Engineer: The target is a bacterial YdcH family protein, or possibly one domain of it, with this sequence: MPVPHDLLADLHVTADAFQALIDKDQTLHGLHKEYNAKDKEVLAAEKNGTNDAAVTRLRRERLLIKDKIERIIHPPK

The binder is an antibody Fv, starting from: VH: EVKLVESGGGLVKPGGSLKLSCAASGFASSRYPMSWVRQTADKRLEWVASIFSEEIILYSGSVKGRFTISRDIARNILYLQMSSLRSEDTAMYYCARSKRPNYGMDYWGQGTLVTVSA VL: DVVVTQTPLSLPVSLGDQASISCRSSQSLVYFLTNILLEWYLQKPGQSPKLLIYKASNRHSGVPDRFSGSGSGTDFTLKISRVEAEDLGVYYCFQSTYTDDTFGGGTKLEIK

Computed backbone of the complex, before any changes:
Amino acid sequence: MPVPHDLLADLHVTADAFQALIDKDQTLHGLHKEYNAKDKEVLAAEKNGTNDAAVTRLRRERLLIKDKIERIIHPPK
Amino acid sequence: EVKLVESGGGLVKPGGSLKLSCAASGFASSRYPMSWVRQTADKRLEWVASIFSEEIILYSGSVKGRFTISRDIARNILYLQMSSLRSEDTAMYYCARSKRPNYGMDYWGQGTLVTVSA
Amino acid sequence: DVVVTQTPLSLPVSLGDQASISCRSSQSLVYFLTNILLEWYLQKPGQSPKLLIYKASNRHSGVPDRFSGSGSGTDFTLKISRVEAEDLGVYYCFQSTYTDDTFGGGTKLEIK
């Protein structure tokens, strides 16, 4: 269902907390724009019946952006 | 005082290259999102590119693959390297700073004119 | 690509009138979070654009309170409660929700 719920659950943050982090961090802001654009591309490809290989590539690209966001929110030691 | 001064515009033939500069003063350009925006003769504005960090750079679809935004942090200069230029790239090019994410482009330079003509 | 469409293209007014400018997006600008990345700019003759409104409804520092922004989703409005001579110029809306940031086509505010 909604993309914001899935991303927030993965990041272990509330919507308000995530928005506050974006408002303070220009790299995170840019990554969030990239995530929004890629997610929209994935949803369009899924709806239009694009071939499985293309959909899988788009989903992987979205996951890579999510991983970058997570590293900023939860930096490794 | 925050100030942005563009330079490097001029006349160039289609297929040519040009590098624009934006000298920033009164702030450290690495601490703010920076953008290029262009204005055509009909007064339409078009976002060209933004740099949020050295790893997060966004381009409009019309320039992706042909233009490169970058910055020299030590000299406090934002660049736009343009290649494979076309007549539709003719415009006044502005650089702009965002105060911080989500706060819009609060300072703009005066622009530098690029003319692409055979 | 997200397209934002401004109406009207030209808005002749008398000083003291209320003016209203519309910006409509081809796609919702309320995506993922409720923060709306919609801005309004004014370009006066011979000048660079200047920021008026950010996040759809927040006035930039130094912008008079006769300017107000509103809207959500796809429909946004800039209102000027009492037009003054210094308000003349071209108004642009701008969206940056995705990676295809786009300006509206502009609305020229001019005196009758």

Where does it sit?

Analyst: On a largely helical surface that includes target Gln26, His29, His32 and Lys33. Binder residues carry H: or L: for heavy or light chain, target residues have no prefix, and numbering runs sequentially along each chain. Every structure and binding verdict here is predicted from a model, not measured.

Engineer: H:Leu58 rests against Lys33 and Glu34, and L:Phe32 against Pro4, Leu7, Leu8, Phe18 and His32. Is my colleague right that H:p.Leu58Gly with L:p.Phe32Tyr binds more poorly than the starting design, our incumbent?

Analyst: No, predicted binding is comparable, so the incumbent stays. The glycine has no lasting contact, and the tyrosine meets Leu7, Tyr35 and Asn36. Their separate effects are unknown.

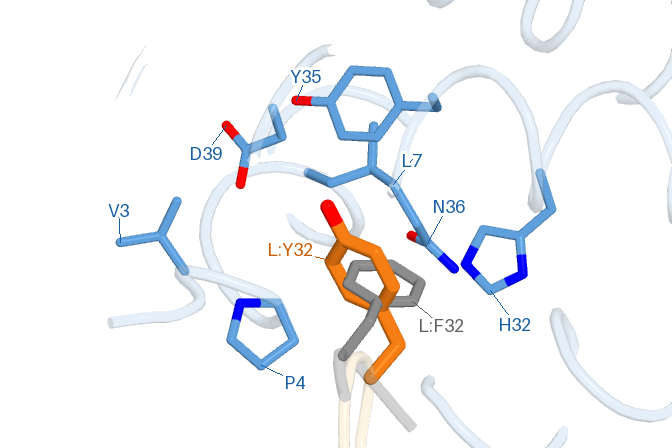
L:p.Phe32Tyr near target Leu7, Tyr35 and Asn36, with the old side chain gray, the new one orange and target residues blue. Only one of the repeated predictions is pictured each time, with dashes for its possible hydrogen bonds; only those that persist from model to model count as bonds in the text.

Engineer: H:Ile57 grazes Glu34. True or false: H:p.Ile57Val strengthens binding.

Analyst: False; modelled binding is essentially unchanged. Valine loses that touch, which probably contributes little.

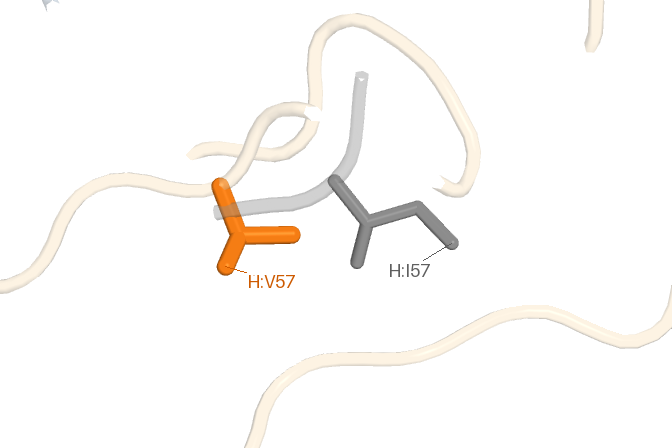
H:p.Ile57Val, with no target residue near enough to draw.

Engineer: L:Asp101 forms a salt bridge with Lys33. Would L:p.Asp101Lys bind more weakly or more strongly?

Analyst: Probably neither; the predictions are roughly equal. The antibody adopts another pose, with the lysine brushing Thr14, so this says little about the bridge's value in the original one.

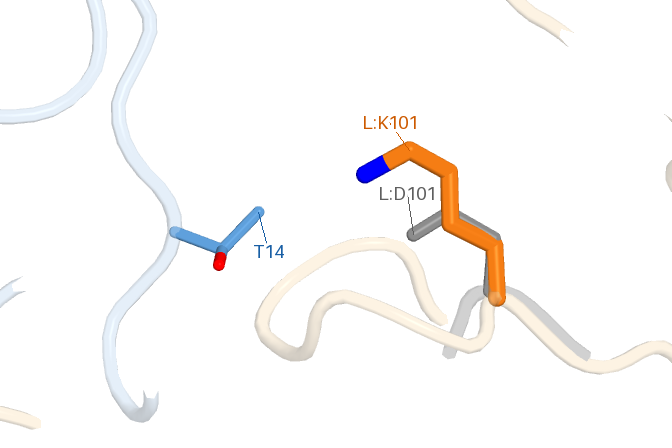
L:p.Asp101Lys near target Thr14, with the old binder overlaid on the new pose.

Engineer: Back to H:Leu58, against Lys33 and Glu34. I wonder whether H:p.Leu58Ile makes a weaker binder.

Analyst: Not weaker, just equivalent in the model. Isoleucine keeps only Lys33, suggesting that the exact shape here matters little.

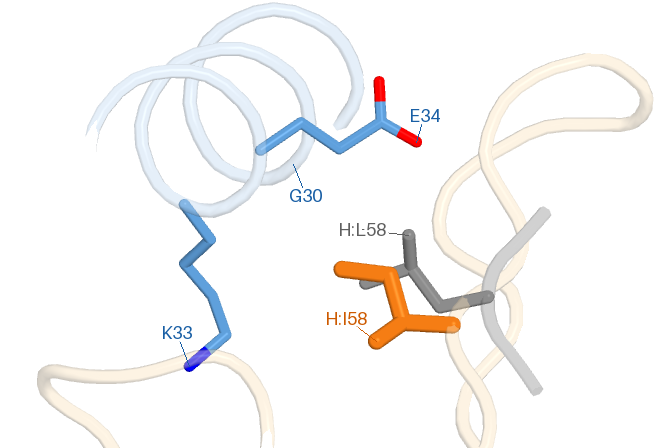
H:p.Leu58Ile beside target Gly30, Lys33 and Glu34.

Engineer: L:Tyr98 lies against Asn36, Ala37 and Lys40, and its backbone hydrogen-bonds to Lys33. Would L:p.Tyr98His be worth keeping?

Analyst: Yes, predicted binding improves, and this candidate becomes the incumbent. Histidine only skims Lys40, and L:Gln27 loses its hydrogen bond there. But L:Tyr31 leaves Asn36 and Asp39 to lie against Ile22 and His29 and hydrogen-bond to His32. The benefit may come from that resettling.

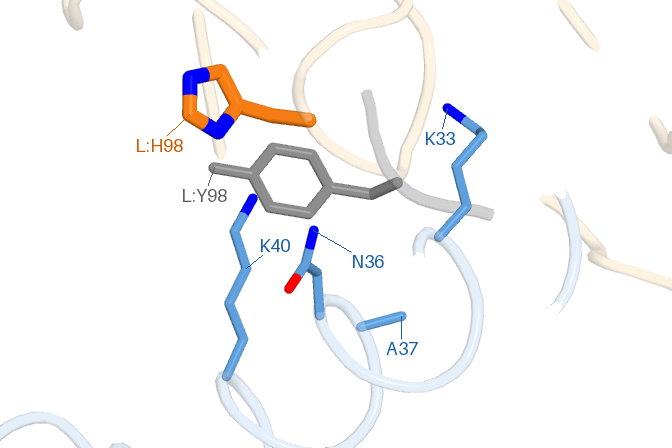
L:p.Tyr98His with target Lys33, Asn36, Ala37 and Lys40.

Engineer: H:Ile56 covers Thr27, Gly30 and Leu31, while H:Ile57 grazes Glu34. Does H:p.Ile56Tyr with H:p.Ile57Asn lose affinity?

Analyst: Yes, predicted affinity falls sharply, and no reliable pose emerges. A tyrosine may be too bulky so close to the helix at Gly30, but either edit could be responsible.

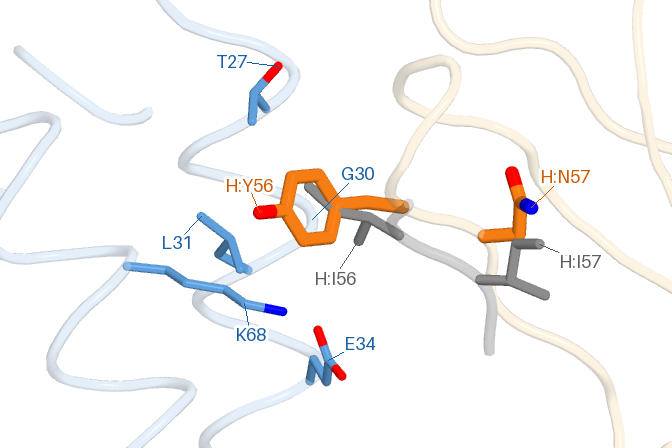
H:p.Ile56Tyr and H:p.Ile57Asn with target Thr27, Gly30, Leu31 and Glu34.

Engineer: L:Thr34 hydrogen-bonds to Gln19. My colleague expects L:p.Thr34His to bind more poorly. Is that so?

Analyst: No, computed binding is comparable. Histidine holds no contact, so that bond looks dispensable.

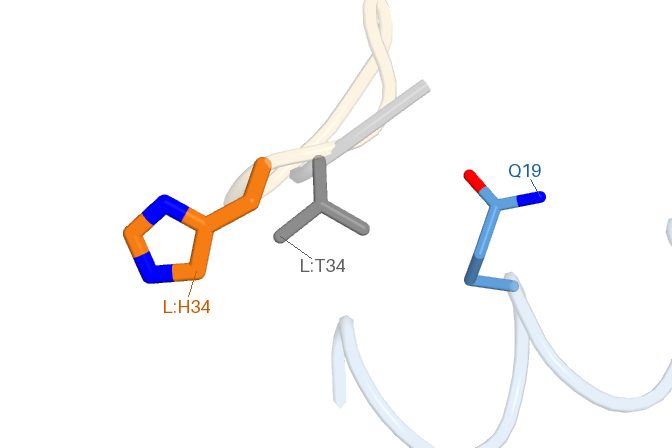
L:p.Thr34His near target Gln19.

Engineer: H:Arg31 just reaches Gln26. True or false: H:p.Arg31Tyr strengthens binding.

Analyst: False; the prediction hardly moves. Tyrosine is equally peripheral, which probably explains why trading a charge for a ring matters so little.

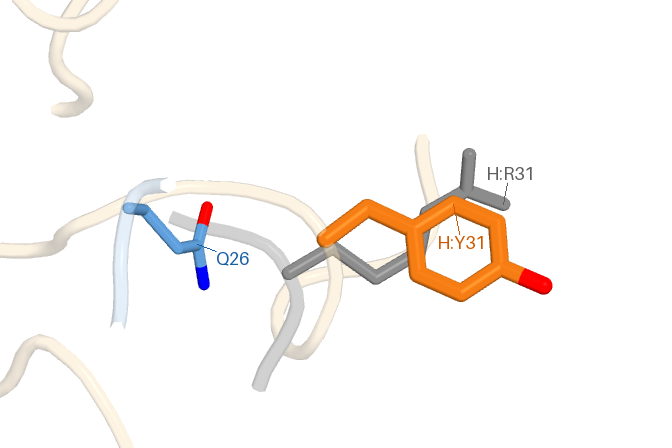
H:p.Arg31Tyr near target Gln26.

Engineer: L:Phe32 now nestles among Leu8, Ala15, Phe18, Gln19 and His32. Would L:p.Phe32Trp be weaker or stronger?

Analyst: Weaker, the model predicts. Tryptophan keeps those neighbours and adds a hydrogen bond to the Ala15 backbone, so the contacts don't explain the decline. Its larger ring may crowd the patch.

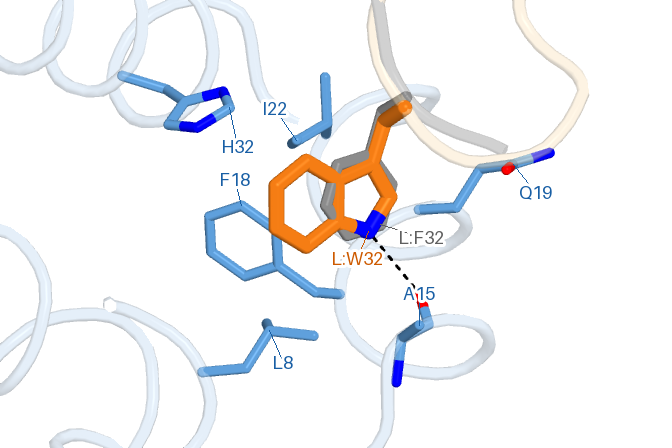
L:p.Phe32Trp among target Leu8, Ala15, Phe18, Gln19 and His32.

Engineer: At that same phenylalanine, I wonder whether L:p.Phe32Ile weakens binding.

Analyst: It is predicted to be stronger, in fact, and becomes the incumbent. Isoleucine gives up Leu8, retains the other neighbours and reaches Ile22. A compact hydrophobic side chain seems to fit this largely nonpolar patch better than a ring.

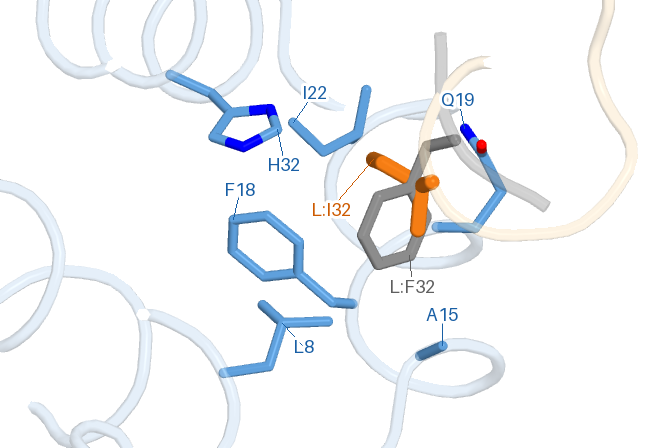
L:p.Phe32Ile among target Ala15, Phe18, Gln19, Ile22 and His32.

Engineer: L:Ile32 touches Ala15, Phe18, Gln19, Ile22 and His32, while L:Thr34 now has no stable partner. Is L:p.Ile32Leu with L:p.Thr34Asn worth adopting?

Analyst: Not especially; expected binding barely changes. Leucine keeps Phe18, Gln19 and His32, and asparagine brushes Asp16. This is consistent with either aliphatic side chain suiting the patch.

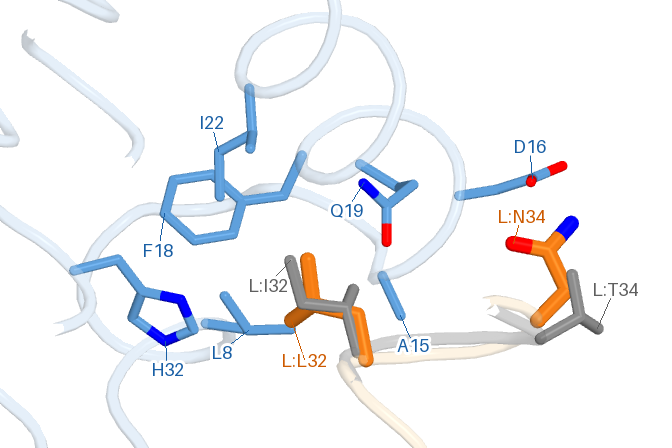
L:p.Ile32Leu and L:p.Thr34Asn near target Asp16, Phe18, Gln19 and His32.

Engineer: L:Leu33 leans on Ala15 and Asp16. Does L:p.Leu33Trp lose affinity?

Analyst: No, predicted affinity is preserved, without a gain. Tryptophan keeps both contacts and its backbone hydrogen-bonds to Gln19. There appears to be room for bulk, but no reward.

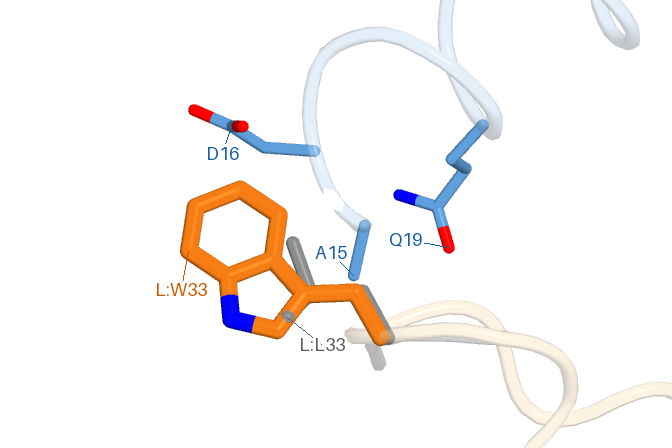
L:p.Leu33Trp beside target Ala15, Asp16 and Gln19.

Engineer: Take that same leucine, and H:Arg31 at the edge of Gln26. Is my colleague right that H:p.Arg31Lys with L:p.Leu33Ser binds more poorly?

Analyst: No, it binds more strongly in the model, and both edits enter the incumbent. Serine keeps Ala15 and hydrogen-bonds to Asp16, while lysine still only skims Gln26. Elsewhere, H:Arg100 gains Asp25 and Gln26, and H:Phe52 loses Lys33. A hydroxyl plausibly suits a carboxylate better than leucine does, but neither edit can be credited alone.

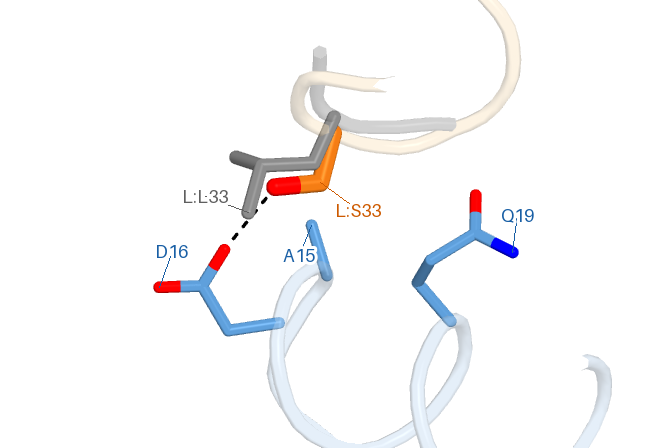
L:p.Leu33Ser beside target Ala15, Asp16 and Gln19.

Engineer: H:Tyr103 hydrogen-bonds to Gln19 and Asp23 and rests on His29. True or false: H:p.Tyr103Phe strengthens binding.

Analyst: False; predicted binding gets weaker. Phenylalanine makes no persistent contact, and the backbones of H:Ser30 and H:Tyr32 lose their bonds to Gln26. The missing hydroxyl probably anchors the ring and steadies the heavy chain.

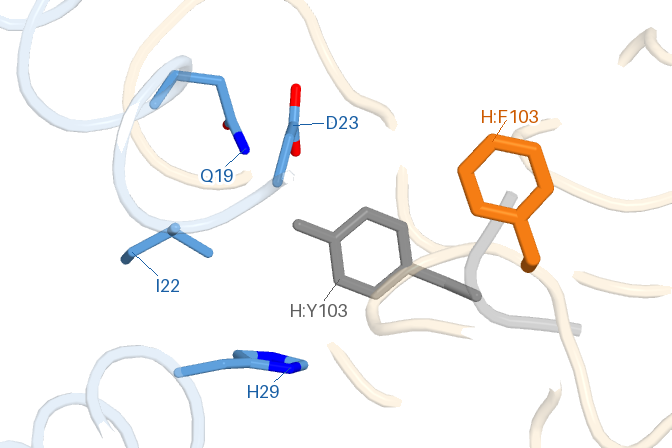
H:p.Tyr103Phe with target Gln19, Ile22, Asp23 and His29.

Engineer: H:Ile56 now spans Thr27, Gly30, Leu31 and Glu34. Would H:p.Ile56Val be weaker or stronger?

Analyst: Probably neither; it is modelled as roughly equal. Valine keeps Gly30 and Leu31, which may be the contacts that matter here.

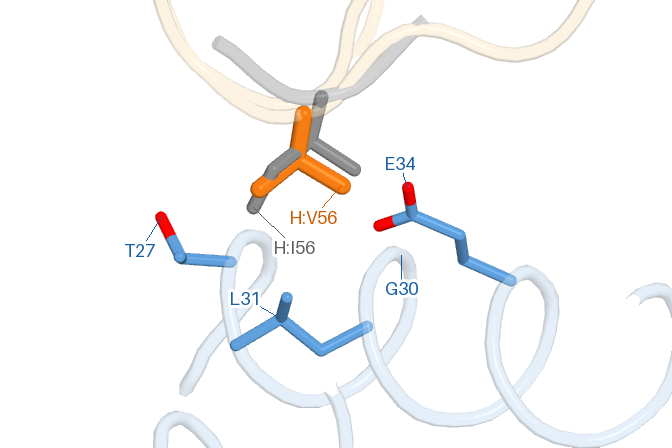
H:p.Ile56Val facing target Thr27, Gly30, Leu31 and Glu34.

Engineer: H:Phe52 lies over His29 and Gly30, with a backbone hydrogen bond to Gln26. I wonder whether H:p.Phe52Tyr makes a weaker binder.

Analyst: Not weaker, just equivalent by prediction. Tyrosine keeps only Gly30. H:Ser30 and H:Tyr32 also release Gln26, but H:Lys99 and H:Asn102 form hydrogen bonds to it, which may compensate.

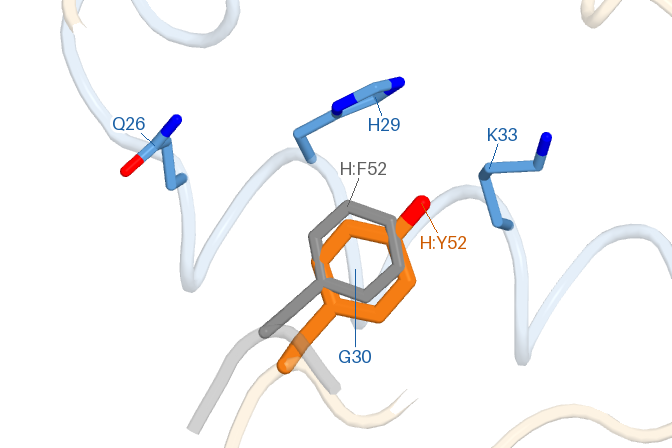
H:p.Phe52Tyr near target Gln26, His29, Gly30 and Lys33.

Engineer: L:Tyr31 sits against Ile22, His29 and His32, hydrogen-bonding to His32. Would L:p.Tyr31Ser be worth keeping?

Analyst: No, predicted binding declines steeply. Serine holds no contact, L:Ile32 loses Ala15, and H:Arg100 loses Asp25 and Gln26. A new salt bridge from L:Lys55 to Asp23 doesn't rescue it. Serine keeps a hydroxyl but is probably too short to fill the ring's place.

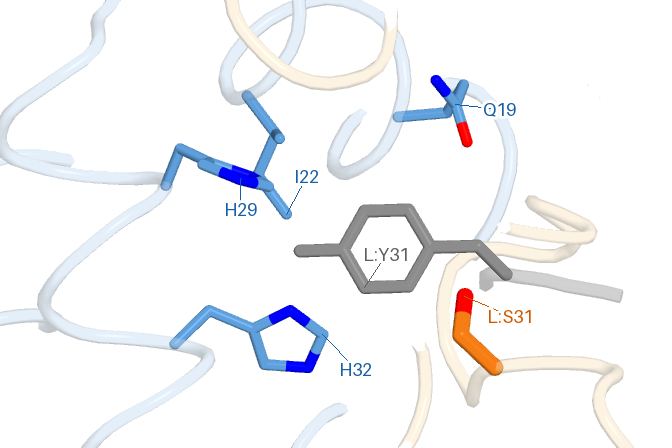
L:p.Tyr31Ser with target Gln19, Ile22, His29 and His32.

Engineer: Which design comes out best overall?

Analyst: The one carrying L:p.Tyr98His, L:p.Phe32Ile, L:p.Leu33Ser and H:p.Arg31Lys. It is predicted to bind far better than the start, with a confidently modelled interface. Its sequence is: VH: EVKLVESGGGLVKPGGSLKLSCAASGFASSKYPMSWVRQTADKRLEWVASIFSEEIILYSGSVKGRFTISRDIARNILYLQMSSLRSEDTAMYYCARSKRPNYGMDYWGQGTLVTVSA VL: DVVVTQTPLSLPVSLGDQASISCRSSQSLVYISTNILLEWYLQKPGQSPKLLIYKASNRHSGVPDRFSGSGSGTDFTLKISRVEAEDLGVYYCFQSTHTDDTFGGGTKLEIK

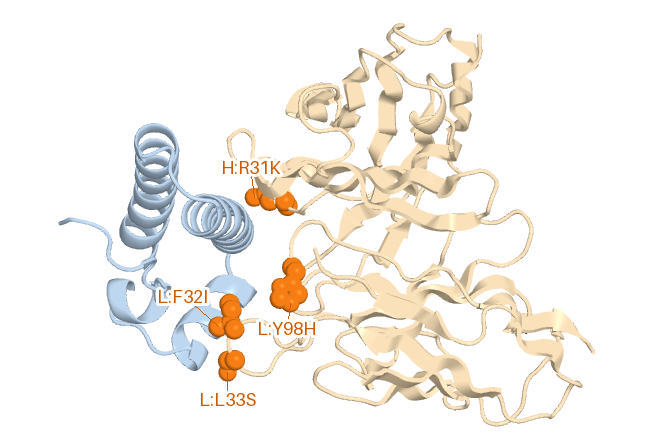
The whole final complex, with the target pale blue, the binder pale orange and the side chains that differ from the start as orange spheres.

Engineer: So what does this target want from a binder?

Analyst: The predictions favor two tyrosines: L:Tyr31 against Ile22, His29 and His32, and H:Tyr103 hydrogen-bonding to Gln19 and Asp23. They favor a compact aliphatic residue at L:32, beside Phe18, and histidine over tyrosine at L:98. Serine at L:33 complements Asp16, though its support comes only from a paired edit. Isoleucine or valine at H:56 covers Gly30 and Leu31. Around these, heavy-chain backbone bonds hold Gln26 and L:Asp101 pairs with Lys33, while H:31, H:58 and L:34 look tolerant.

The predictions argue against tryptophan at L:32, combining tyrosine at H:56 with asparagine at H:57, removing the hydroxyl of H:Tyr103, and shrinking L:Tyr31 to serine.